# Nanobody edits against phosphoenolpyruvate–glycerone phosphotransferase

Target, phosphoenolpyruvate–glycerone phosphotransferase (possibly one domain of it): MTNTQFQQLWVCFGQAVSEHKDELNQLDAAIGDADHGTNLDRGLQQVLEKMHAASPATLQATCKLVAMTLLSTVGGASGALWGSGLLAAAKVFPDTDTCDDKTLTQAIQAFVDSIEQRGKAVVGDKTMLDVFVPALSSLAQDAEPITVVVPEIAAHAKEWAEATASLQAKKGRAAYLGARSVGHIDPGATSSALWWQCLGRIIGGSV

Starting design, a nanobody, with both chains numbered sequentially as shown: EVQLVESGGGLVQAGGSLRLSCVASGIDISEIIMAWYRQPPGNERDWVATIFEDYTDYADSVKGRFTVSRDNAKNTLYLQMNSLEPEDTATYYCWDGDNEIWGQGTLVTVSS

Co-folded model of the target and the binder:
């Protein structure tokens, strides 16, 4: 993956969140405080502005810029998890303009590990991990190039987010609802699916 | 209940220094995202500085002049402001990024 592709991923994700902002807020209204789409869109628009202005030359510099911007702007659990997860990924990314498939997989593993530690969460708890963990599992276990595997992951990402509707929330604000959280799709899982769909487009050549 | 109380604002001449404090209660600031924002008169609230673990970041307008820090034993966030300019005149707010809690603000006025 190149630094240009990585920056294009964040452009794609920022556009996708902006376009789905009202849907993300509606999902969040059901089990949270109705602002997930608004907060994430605010943070990602700042990422796009700062990334264009700074023009970071390496994968590590881009990842750190995105992380610190989201930490400073998004707020709440989403800001903390995305920001801290991306800081962990930045330590894995090289200070160069390209990385191999193994390094990308390791960066995503570091992201997931950070979220599991900070959120004290696992798959099945009705969080973004319900998308990232099965996605990472497919990426780590498949011998095929990421140009083949990631588009297949992207095709399933929406289904993994929708499957959170059957889960009872064990973490975050939704956990206060207990059994009443069942029947509602997790907004954090939905925004995570948008990120994987964008990665699939960028790695697979926009198809 | 999480509460953030800012102090240390006041009137200072251009070129002067101030240190702002934000005392937190009901939360441990050592492991969360903490930031300073400012709202100039008649303008929107602008980001100033963020601290998370050992990471710090600053708005370009304050870089090299302002320093964010914390004292975990006192559960207090600081903003050291040096080489103050009239454009730094604002109400300064402490922000808990994890819980999305704001302090009440402290007014800084920089006179020419």
């Amino acid at each position: 993956m190149t630094n240009t592709q990585f920056q294009q991923l964040w452009v794609c994700f920022g556009q996708a969140v902006s376009e789905h902002k009202d849907e993300l807020n509606q999902l969040d209204a059901a089990i949270g405080d109705a602002d997930h789409g608004t907060n994430l869109d605010r943070g990602l628009q700042q990422v796009l502005e700062k990334m264009h202005a700074a023009s970071p030359a390496t994968l590590q510099a881009t990842c750190k810029l995105v992380a610190m911007t989201l930490l400073s702007t998004v707020g709440g659990a989403s800001g903390a998890l995305w920001g801290s997860g991306l800081l962990a990924a930045a330590k894995v990314f090289p200070d160069t303009d390209t990385c191999d498939d193994k390094t990308l997989t390791q960066a995503i593993q570091a992201f997931v590990d950070s979220i599991e530690q900070r959120g004290k969460a696992v798959v099945g708890d009705k969080t973004m991990l319900d998308v990232f963990v099965p996605a990472l599992s497919s990426l780590a276990q498949d011998a095929e190039p990421i140009t083949v595997v990631v588009p297949e992951i992207a095709a399933h990402a929406k289904e993994w987010a929708e499957a959170t509707a059957s889960l009872q929330a064990k973490k975050g604000r939704a956990a206060y609802l207990g059994a009443r959280s069942v029947g509602h799709i997790d907004p954090g899982a939905t925004s995570s699916a948008l990120w994987w769909q964008c990665l699939g487009r960028i790695i697979g050549g926009s198809v | 209940e999480v509460q953030l109380v800012e102090s240390g604002g006041g009137l200072v001449q251009a070129g002067g220094s101030l240190r702002l404090s934000c005392v937190a209660s009901g939360i441990d600031i050592s492991e969360i995202i903490m930031a300073w924002y400012r709202q100039p008169p008649g303008n929107e609230r602008d980001w100033v500085a963020t601290i998370f673990e050992d990471y710090t970041d600053y708005a370009d307008s304050v870089k090299g002049r302002f320093t964010v820090s914390r004292d975990n034993a006192k559960n207090t966030l600081y903003l050291q402001m040096n080489s103050l300019e009239p454009e730094d005149t604002a109400t300064y707010y402490c922000w808990d990024g994890d819980n999305e809690i704001w302090g009440q603000g402290t007014l800084v006025t920089v006179s020419s």

The structures and effects below were all computed, with each interface judged from a predicted model; none was measured.

## Step 1: F52I/Y55F/W95F

This step edited three aromatic residues. In CDR2, F52 lay against the target's L71, S84, L87 and R118, and Y55 against K64, M68 and L87. In CDR3, W95 covered S72 and G75.

Due to F52I/Y55F/W95F, the interaction was predicted to be severely undermined, so the starting design remained the best design so far. The model gave no dependable placement for the new side chains. The likely reason is lost aromatic surface and the loss of Y55's hydroxyl, but the three edits cannot be separated.

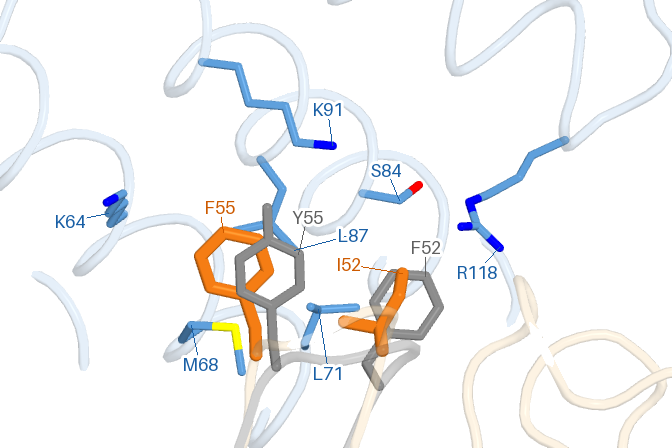
Close-up of F52I and Y55F near target residues K64, M68, L71, S84, L87, K91 and R118, with the old side chains in gray, the new ones in orange and the target's residues in blue. These views use one predicted model apiece and draw its polar contacts as dashes; only those that persist from model to model count as bonds in the text.

## Step 2: E31N

E31 sits in CDR1, where its backbone made a hydrogen bond to the target's R118. The edit swapped a negative side chain for a neutral one of similar size.

Annotation for the binder: E31N was predicted to make it bind the target worse, and the edit was dropped. N31 kept the same backbone hydrogen bond, so the listed contacts don't explain the drop. One possible reason is the loss of a negative charge close to the positive R118.

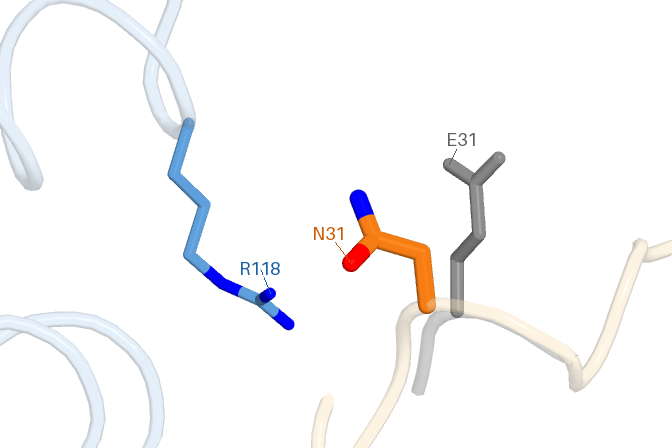
Close-up of E31N beside target residue R118.

## Step 3: G97D

G97, in CDR3, has no side chain. It met the target through a backbone-to-backbone hydrogen bond with G76, in a loop. The edit placed an acid there.

Following G97D, the target was predicted to be bound far worse than by the best design so far, which stayed unchanged. No trustworthy position emerged for D97. The cause may be charge: the target's D33 and D35 already lie close to the binder's E100, and another acid nearby would add to the repulsion.

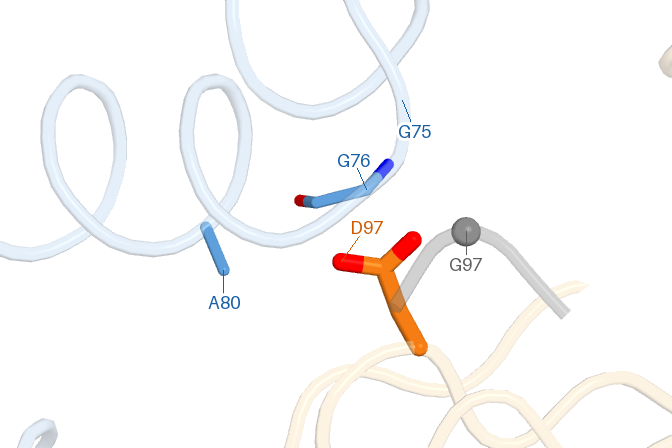
Close-up of G97D near target residues G75, G76 and A80.

## Step 4: W95S

W95, in CDR3, spread its large ring system over the target's S72 and G75. Serine is small and polar, and offers very little of that surface.

Variant W95S behaved as a badly compromised binder in the predictions, and W95 was kept. The model could not place S95 with any certainty. Serine is probably too small to fill the space the tryptophan had covered.

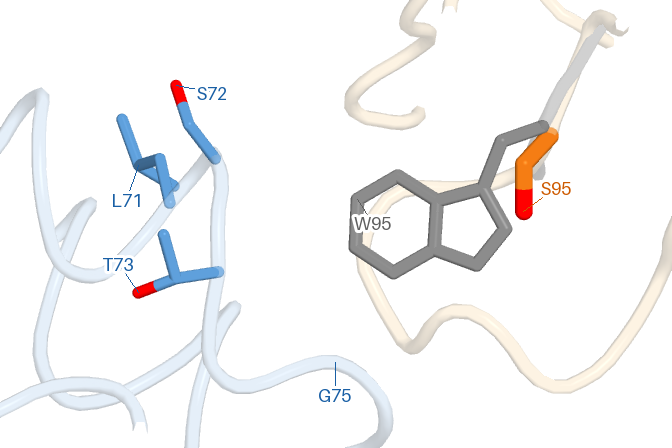
Close-up of W95S, laid onto the earlier design's pose, near target residues L71, S72, T73 and G75.

## Step 5: Y55M

Y55, in CDR2, rested on the target's K64, M68 and L87, a patch that is part charged and part greasy. Methionine is flexible and nonpolar, with neither the ring nor the hydroxyl.

One would expect the Y55M variant, compared with the best design so far, to bind the target more weakly, so Y55 stayed. M55 touched the same three residues, which means the contacts alone don't account for the result. The lost polar group, next to charged K64, may be part of it.

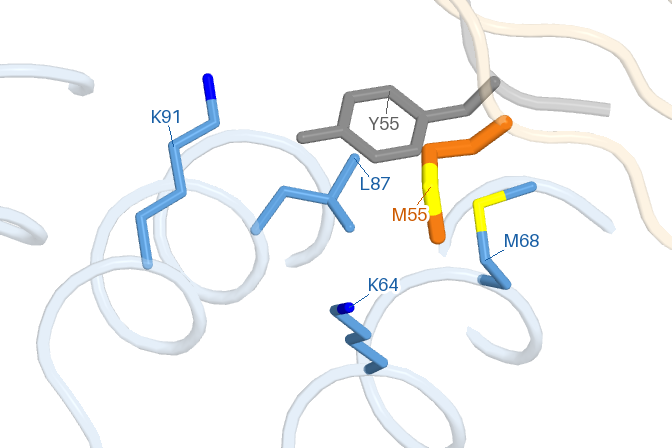
Close-up of Y55M near target residues K64, M68, L87 and K91.

## Step 6: S30E/E31N/G97K

Two edits fell in CDR1 and one in CDR3. S30 had no steady contact with the target, E31 made its backbone hydrogen bond to R118, and G97 made its backbone pairing with G76.

Due to S30E/E31N/G97K, the interaction was predicted to be essentially undisturbed, and none of the edits was carried forward. E30 found no steady contact, and N31 kept the backbone bond to R118. The side chain of K97 hydrogen-bonded to the backbone of L71 and V74 and lay against G79 and A80. D57 gained a hydrogen bond to S72, while W95 lost its contact with G75 and E100 its contact with G76. The gains and losses may simply have balanced.

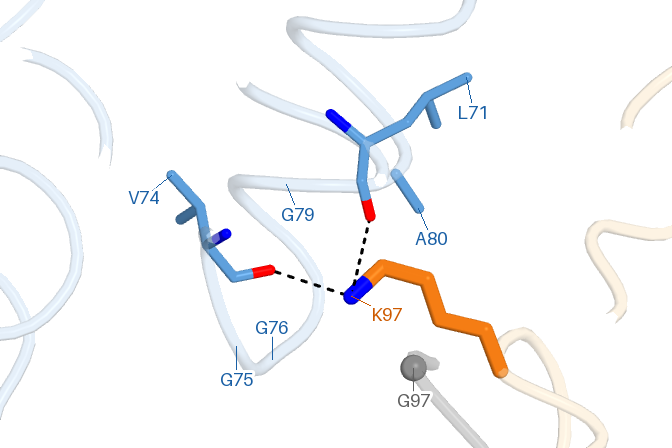
Close-up of G97K near target residues L71, V74, G75, G76, G79 and A80.

## Step 7: M34L/F52Y/G97K

M34, in CDR1, had no steady contact with the target. F52 lay on L71, S84, L87 and R118, and G97 paired with the backbone of G76.

Annotation for the binder: M34L/F52Y/G97K was predicted to make it bind the target better. All three edits were carried forward in a new best design so far.

Y52 kept every contact of F52 and added a hydrogen bond to R118, as its hydroxyl allows. K97 bonded through its side chain to the backbone of V74 and lay against G79 and A80. I33 gained contact with R118, and D57 a hydrogen bond to S72. E31's backbone bond to R118 was lost, as were the W95–G75 and E100–G76 contacts. The new polar contacts probably helped, but no single edit can take the credit.

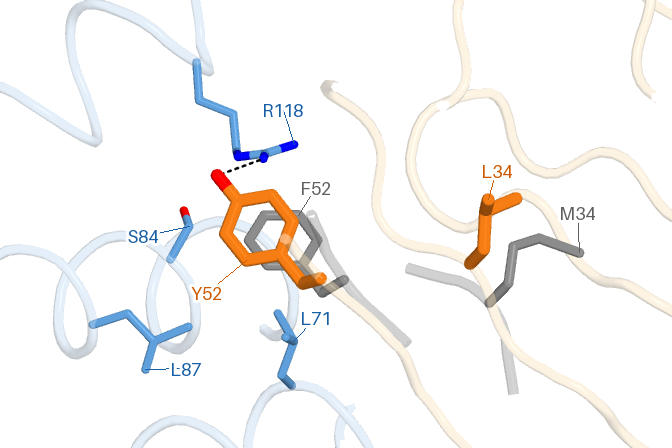
Close-up of M34L and F52Y near target residues L71, S84, L87 and R118.

## Step 8: Y55W/T56L/D57F

These are three neighbors in CDR2. Y55 lay on K64, M68 and L87, and T56 only grazed M68. D57 formed a salt bridge with K50, a hydrogen bond to S72 and a contact with M68.

Following Y55W/T56L/D57F, the target was predicted to be bound far worse than by the best design so far, which was kept. None of the new side chains could be placed reliably. Phenylalanine cannot replace the charge of D57, a plausible cause, though the edits came together.

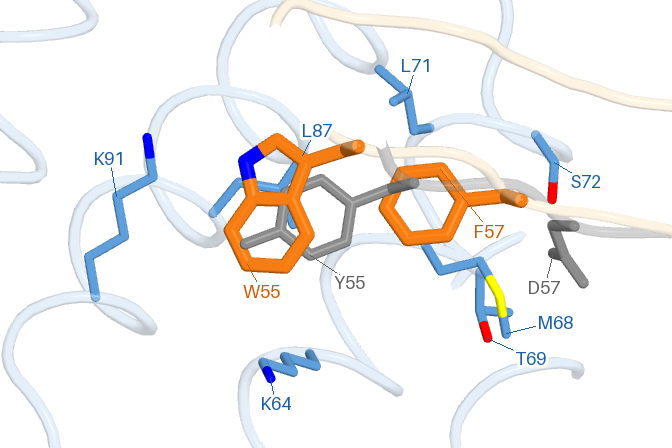
Close-up of Y55W and D57F near target residues K64, M68, T69, L71, S72, L87 and K91.

## Step 9: Y52D

Y52, carried forward from step 7, lay on L71, S84, L87 and R118 and hydrogen-bonded to R118. Aspartate is much smaller, and could in principle pair with that arginine.

Variant Y52D behaved as a severely compromised binder in the predictions, so Y52 stayed. No reliable contacts could be read for D52. A charged side chain is a poor match for L71 and L87, and this probably outweighed any attraction to R118.

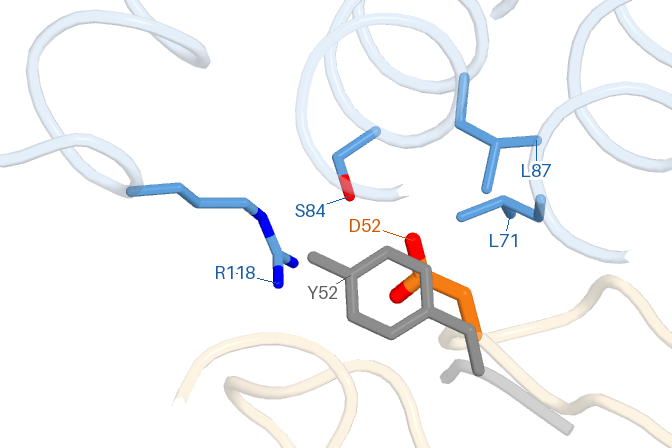
Close-up of Y52D near target residues L71, S84, L87 and R118.

## Step 10: I33V/T50S/D57Y

I33, in CDR1, lay on L71, A80 and R118. In CDR2, T50 hydrogen-bonded to S72, and D57 held K50, S72 and M68.

One would expect the I33V/T50S/D57Y variant, compared with the best design so far, to bind the target far more weakly, and all three edits were dropped. The model was unsure of all three new side chains. I33V and T50S are small trims, whereas D57Y removes a charge facing K50. That makes it the likelier culprit, but this step doesn't isolate it.

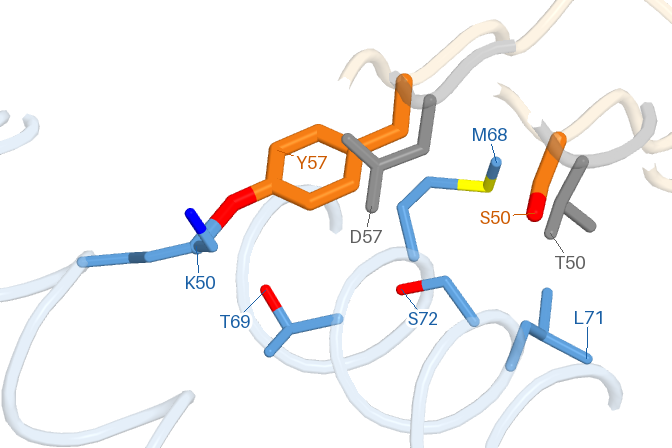
Close-up of T50S and D57Y near target residues K50, M68, T69, L71 and S72.

## Step 11: Y55K/K97R/E100D

Y55 lay on K64, M68 and L87. In CDR3, K97 bonded to the backbone of V74 and rested on G79 and A80, while E100 made only marginal contact with G76.

Due to Y55K/K97R/E100D, the interaction was predicted to be heavily undermined, and the best design so far stood. No new contact could be assigned with confidence. K55 would bring a positive charge up to the target's K64, a likely source of repulsion, but the share of each edit is unknown.

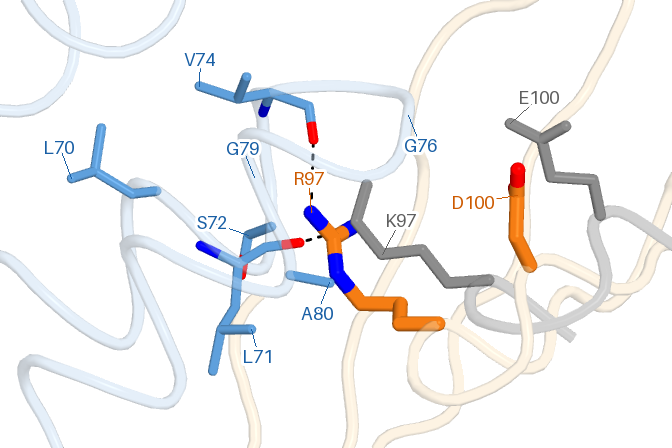
Close-up of K97R and E100D near target residues L70, L71, S72, V74, G76, G79 and A80.

## Step 12: Y52F/Y55D/K97G

Two of these edits restored starting residues, F52 and G97. Y52 had its packing and its hydrogen bond to R118, Y55 its contacts with K64, M68 and L87, and K97 its bond to V74.

Annotation for the binder: Y52F/Y55D/K97G was predicted to make it bind the target no differently, so the edits were not adopted. F52 kept the packing but lost the hydrogen bond. D55 formed a salt bridge with K64 and still touched M68 and L87. G97 returned to its backbone pairing with G76.

Elsewhere, E31's backbone bond to R118, Y37's bond to the backbone of S72 and W95's contact with G75 appeared. I33's contact with R118 and D57's bond to S72 went. The new salt bridge may have helped offset the losses.

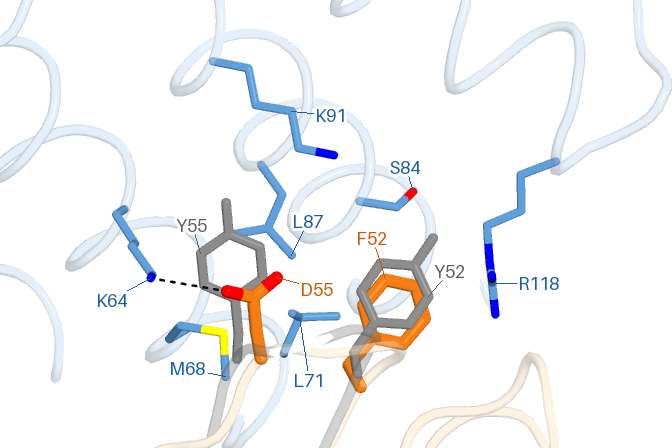
Close-up of Y52F and Y55D near target residues K64, M68, L71, S84, L87, K91 and R118.

## Step 13: Y52D/T56V/D98E

Y52 had the contacts described above, and T56 only brushed M68. D98, in CDR3, formed a salt bridge with R118.

Following Y52D/T56V/D98E, the target was predicted to be bound far worse than by the best design so far, which was retained. The new side chains had no dependable placement. Y52D had done similar damage alone in step 9, so this result says little about T56V or D98E.

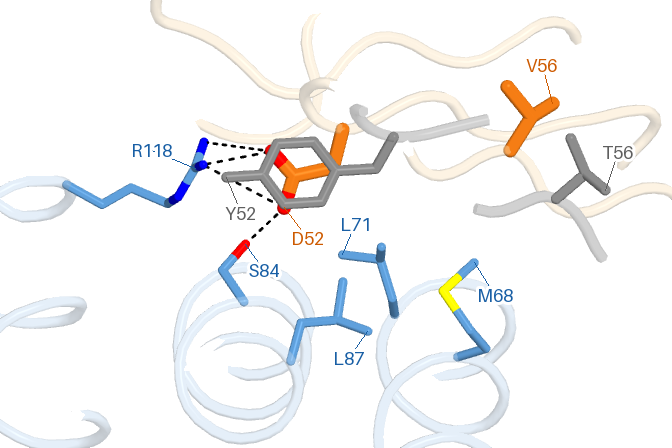
Close-up of Y52D and T56V near target residues M68, L71, S84, L87 and R118.

## Step 14: Y52S

This edit took away the ring of Y52, which covered L71, S84, L87 and R118, but left a small side chain with a hydroxyl.

Variant Y52S behaved as a strongly compromised binder in the predictions, and Y52 was kept. S52 could not be positioned with confidence. A hydroxyl without the ring was apparently not enough, probably because serine covers so little greasy surface.

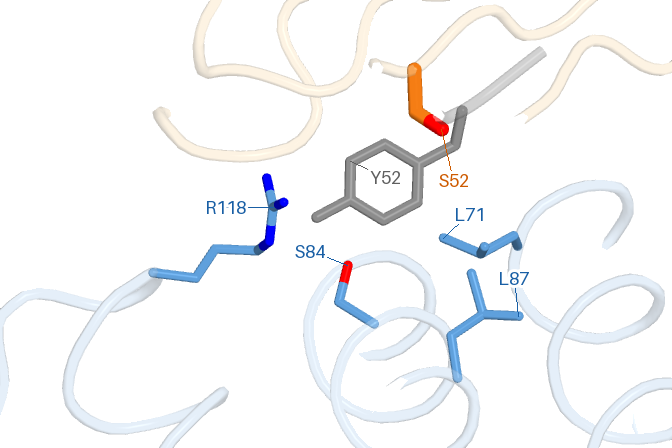
Close-up of Y52S near target residues L71, S84, L87 and R118.

## Step 15: D57Y

Here D57Y was tried alone. D57 had its salt bridge with K50, its hydrogen bond to S72 and its contact with M68.

One would expect the D57Y variant, compared with the best design so far, to bind the target far more weakly, and D57 remained. This time the new contacts were readable: Y57 lay against K50, M68 and S72, but the salt bridge and hydrogen bond were gone. Contact with the same residues evidently didn't make up for the lost charge.

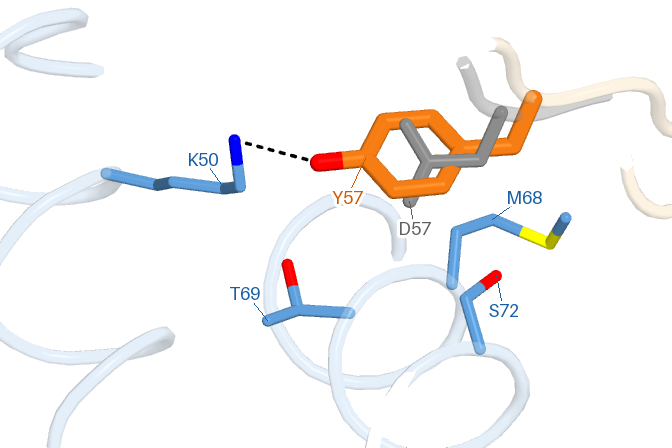
Close-up of D57Y near target residues K50, M68, T69 and S72.

## Step 16: Y55Q

Y55 still lay on K64, M68 and L87. Glutamine has no ring, but it is polar, uncharged and flexible.

Due to Y55Q, the interaction was predicted to be reinforced, and the edit was carried forward. Q55 touched the same three residues, so the contacts don't show where the gain came from. A polar end beside K64, on a chain long enough to reach M68 and L87, is a reasonable guess.

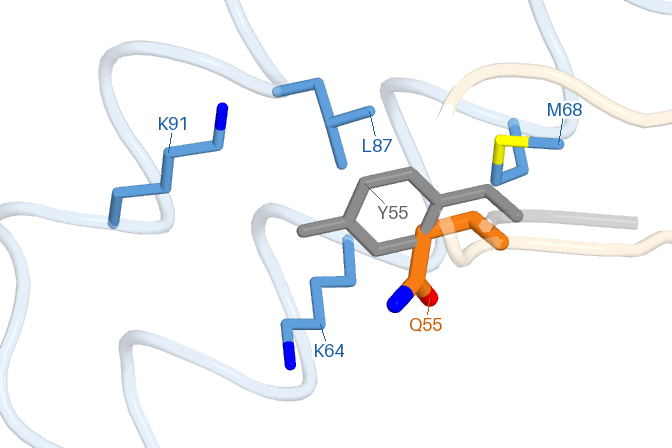
Close-up of Y55Q near target residues K64, M68, L87 and K91.

## The final design

The overall best was the starting design plus M34L, F52Y, Y55Q and G97K, predicted to bind far better than the start: EVQLVESGGGLVQAGGSLRLSCVASGIDISEIILAWYRQPPGNERDWVATIYEDQTDYADSVKGRFTVSRDNAKNTLYLQMNSLEPEDTATYYCWDKDNEIWGQGTLVTVSS

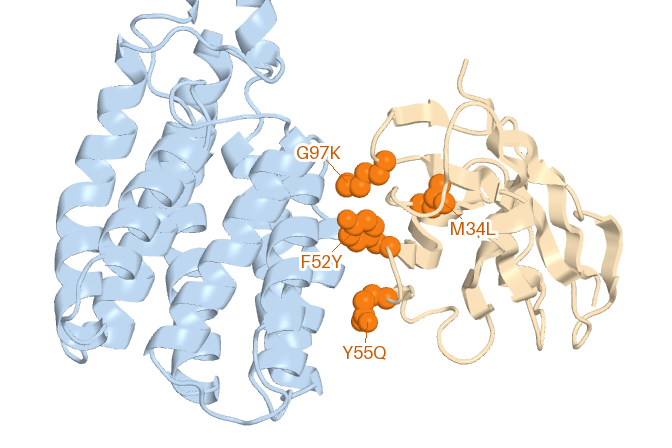
The whole final complex, with the target in pale blue, the binder in pale orange and the side chains that differ from the start as orange spheres.

## What this target wants from a binder

The site combines a greasy patch (M68, L71, L87) with positive residues (K50, K64, K91, R118). The predictions favor aromatic surface for the first and well-placed acids for the second.

Position 52 wants an aromatic ring. Tyrosine and phenylalanine both held, tyrosine adding a bond to R118, while aspartate and serine each failed alone. Position 95 wants tryptophan: serine failed alone, and phenylalanine failed only in company.

Position 57 wants aspartate, for K50 and S72; avoid tyrosine, and probably phenylalanine. D98 paired with R118, and E53 with K91 in the final model, so acids look sensible there, though E53 was never varied and D98 never alone.

Position 55 favors a polar side chain. Glutamine did best, aspartate was tolerated alongside other edits, and methionine was worse. Lysine, tryptophan and phenylalanine appeared only in failed combinations.

Position 97 accepts glycine or lysine, but not aspartate; arginine is unresolved. At position 31, glutamate is the safer choice, since asparagine alone was worse. I33 and T50 also touch the target, but their edits were never isolated.

Finally, contact lists have limits: M55 and Q55 touched the same residues, yet their predicted effects went in opposite directions.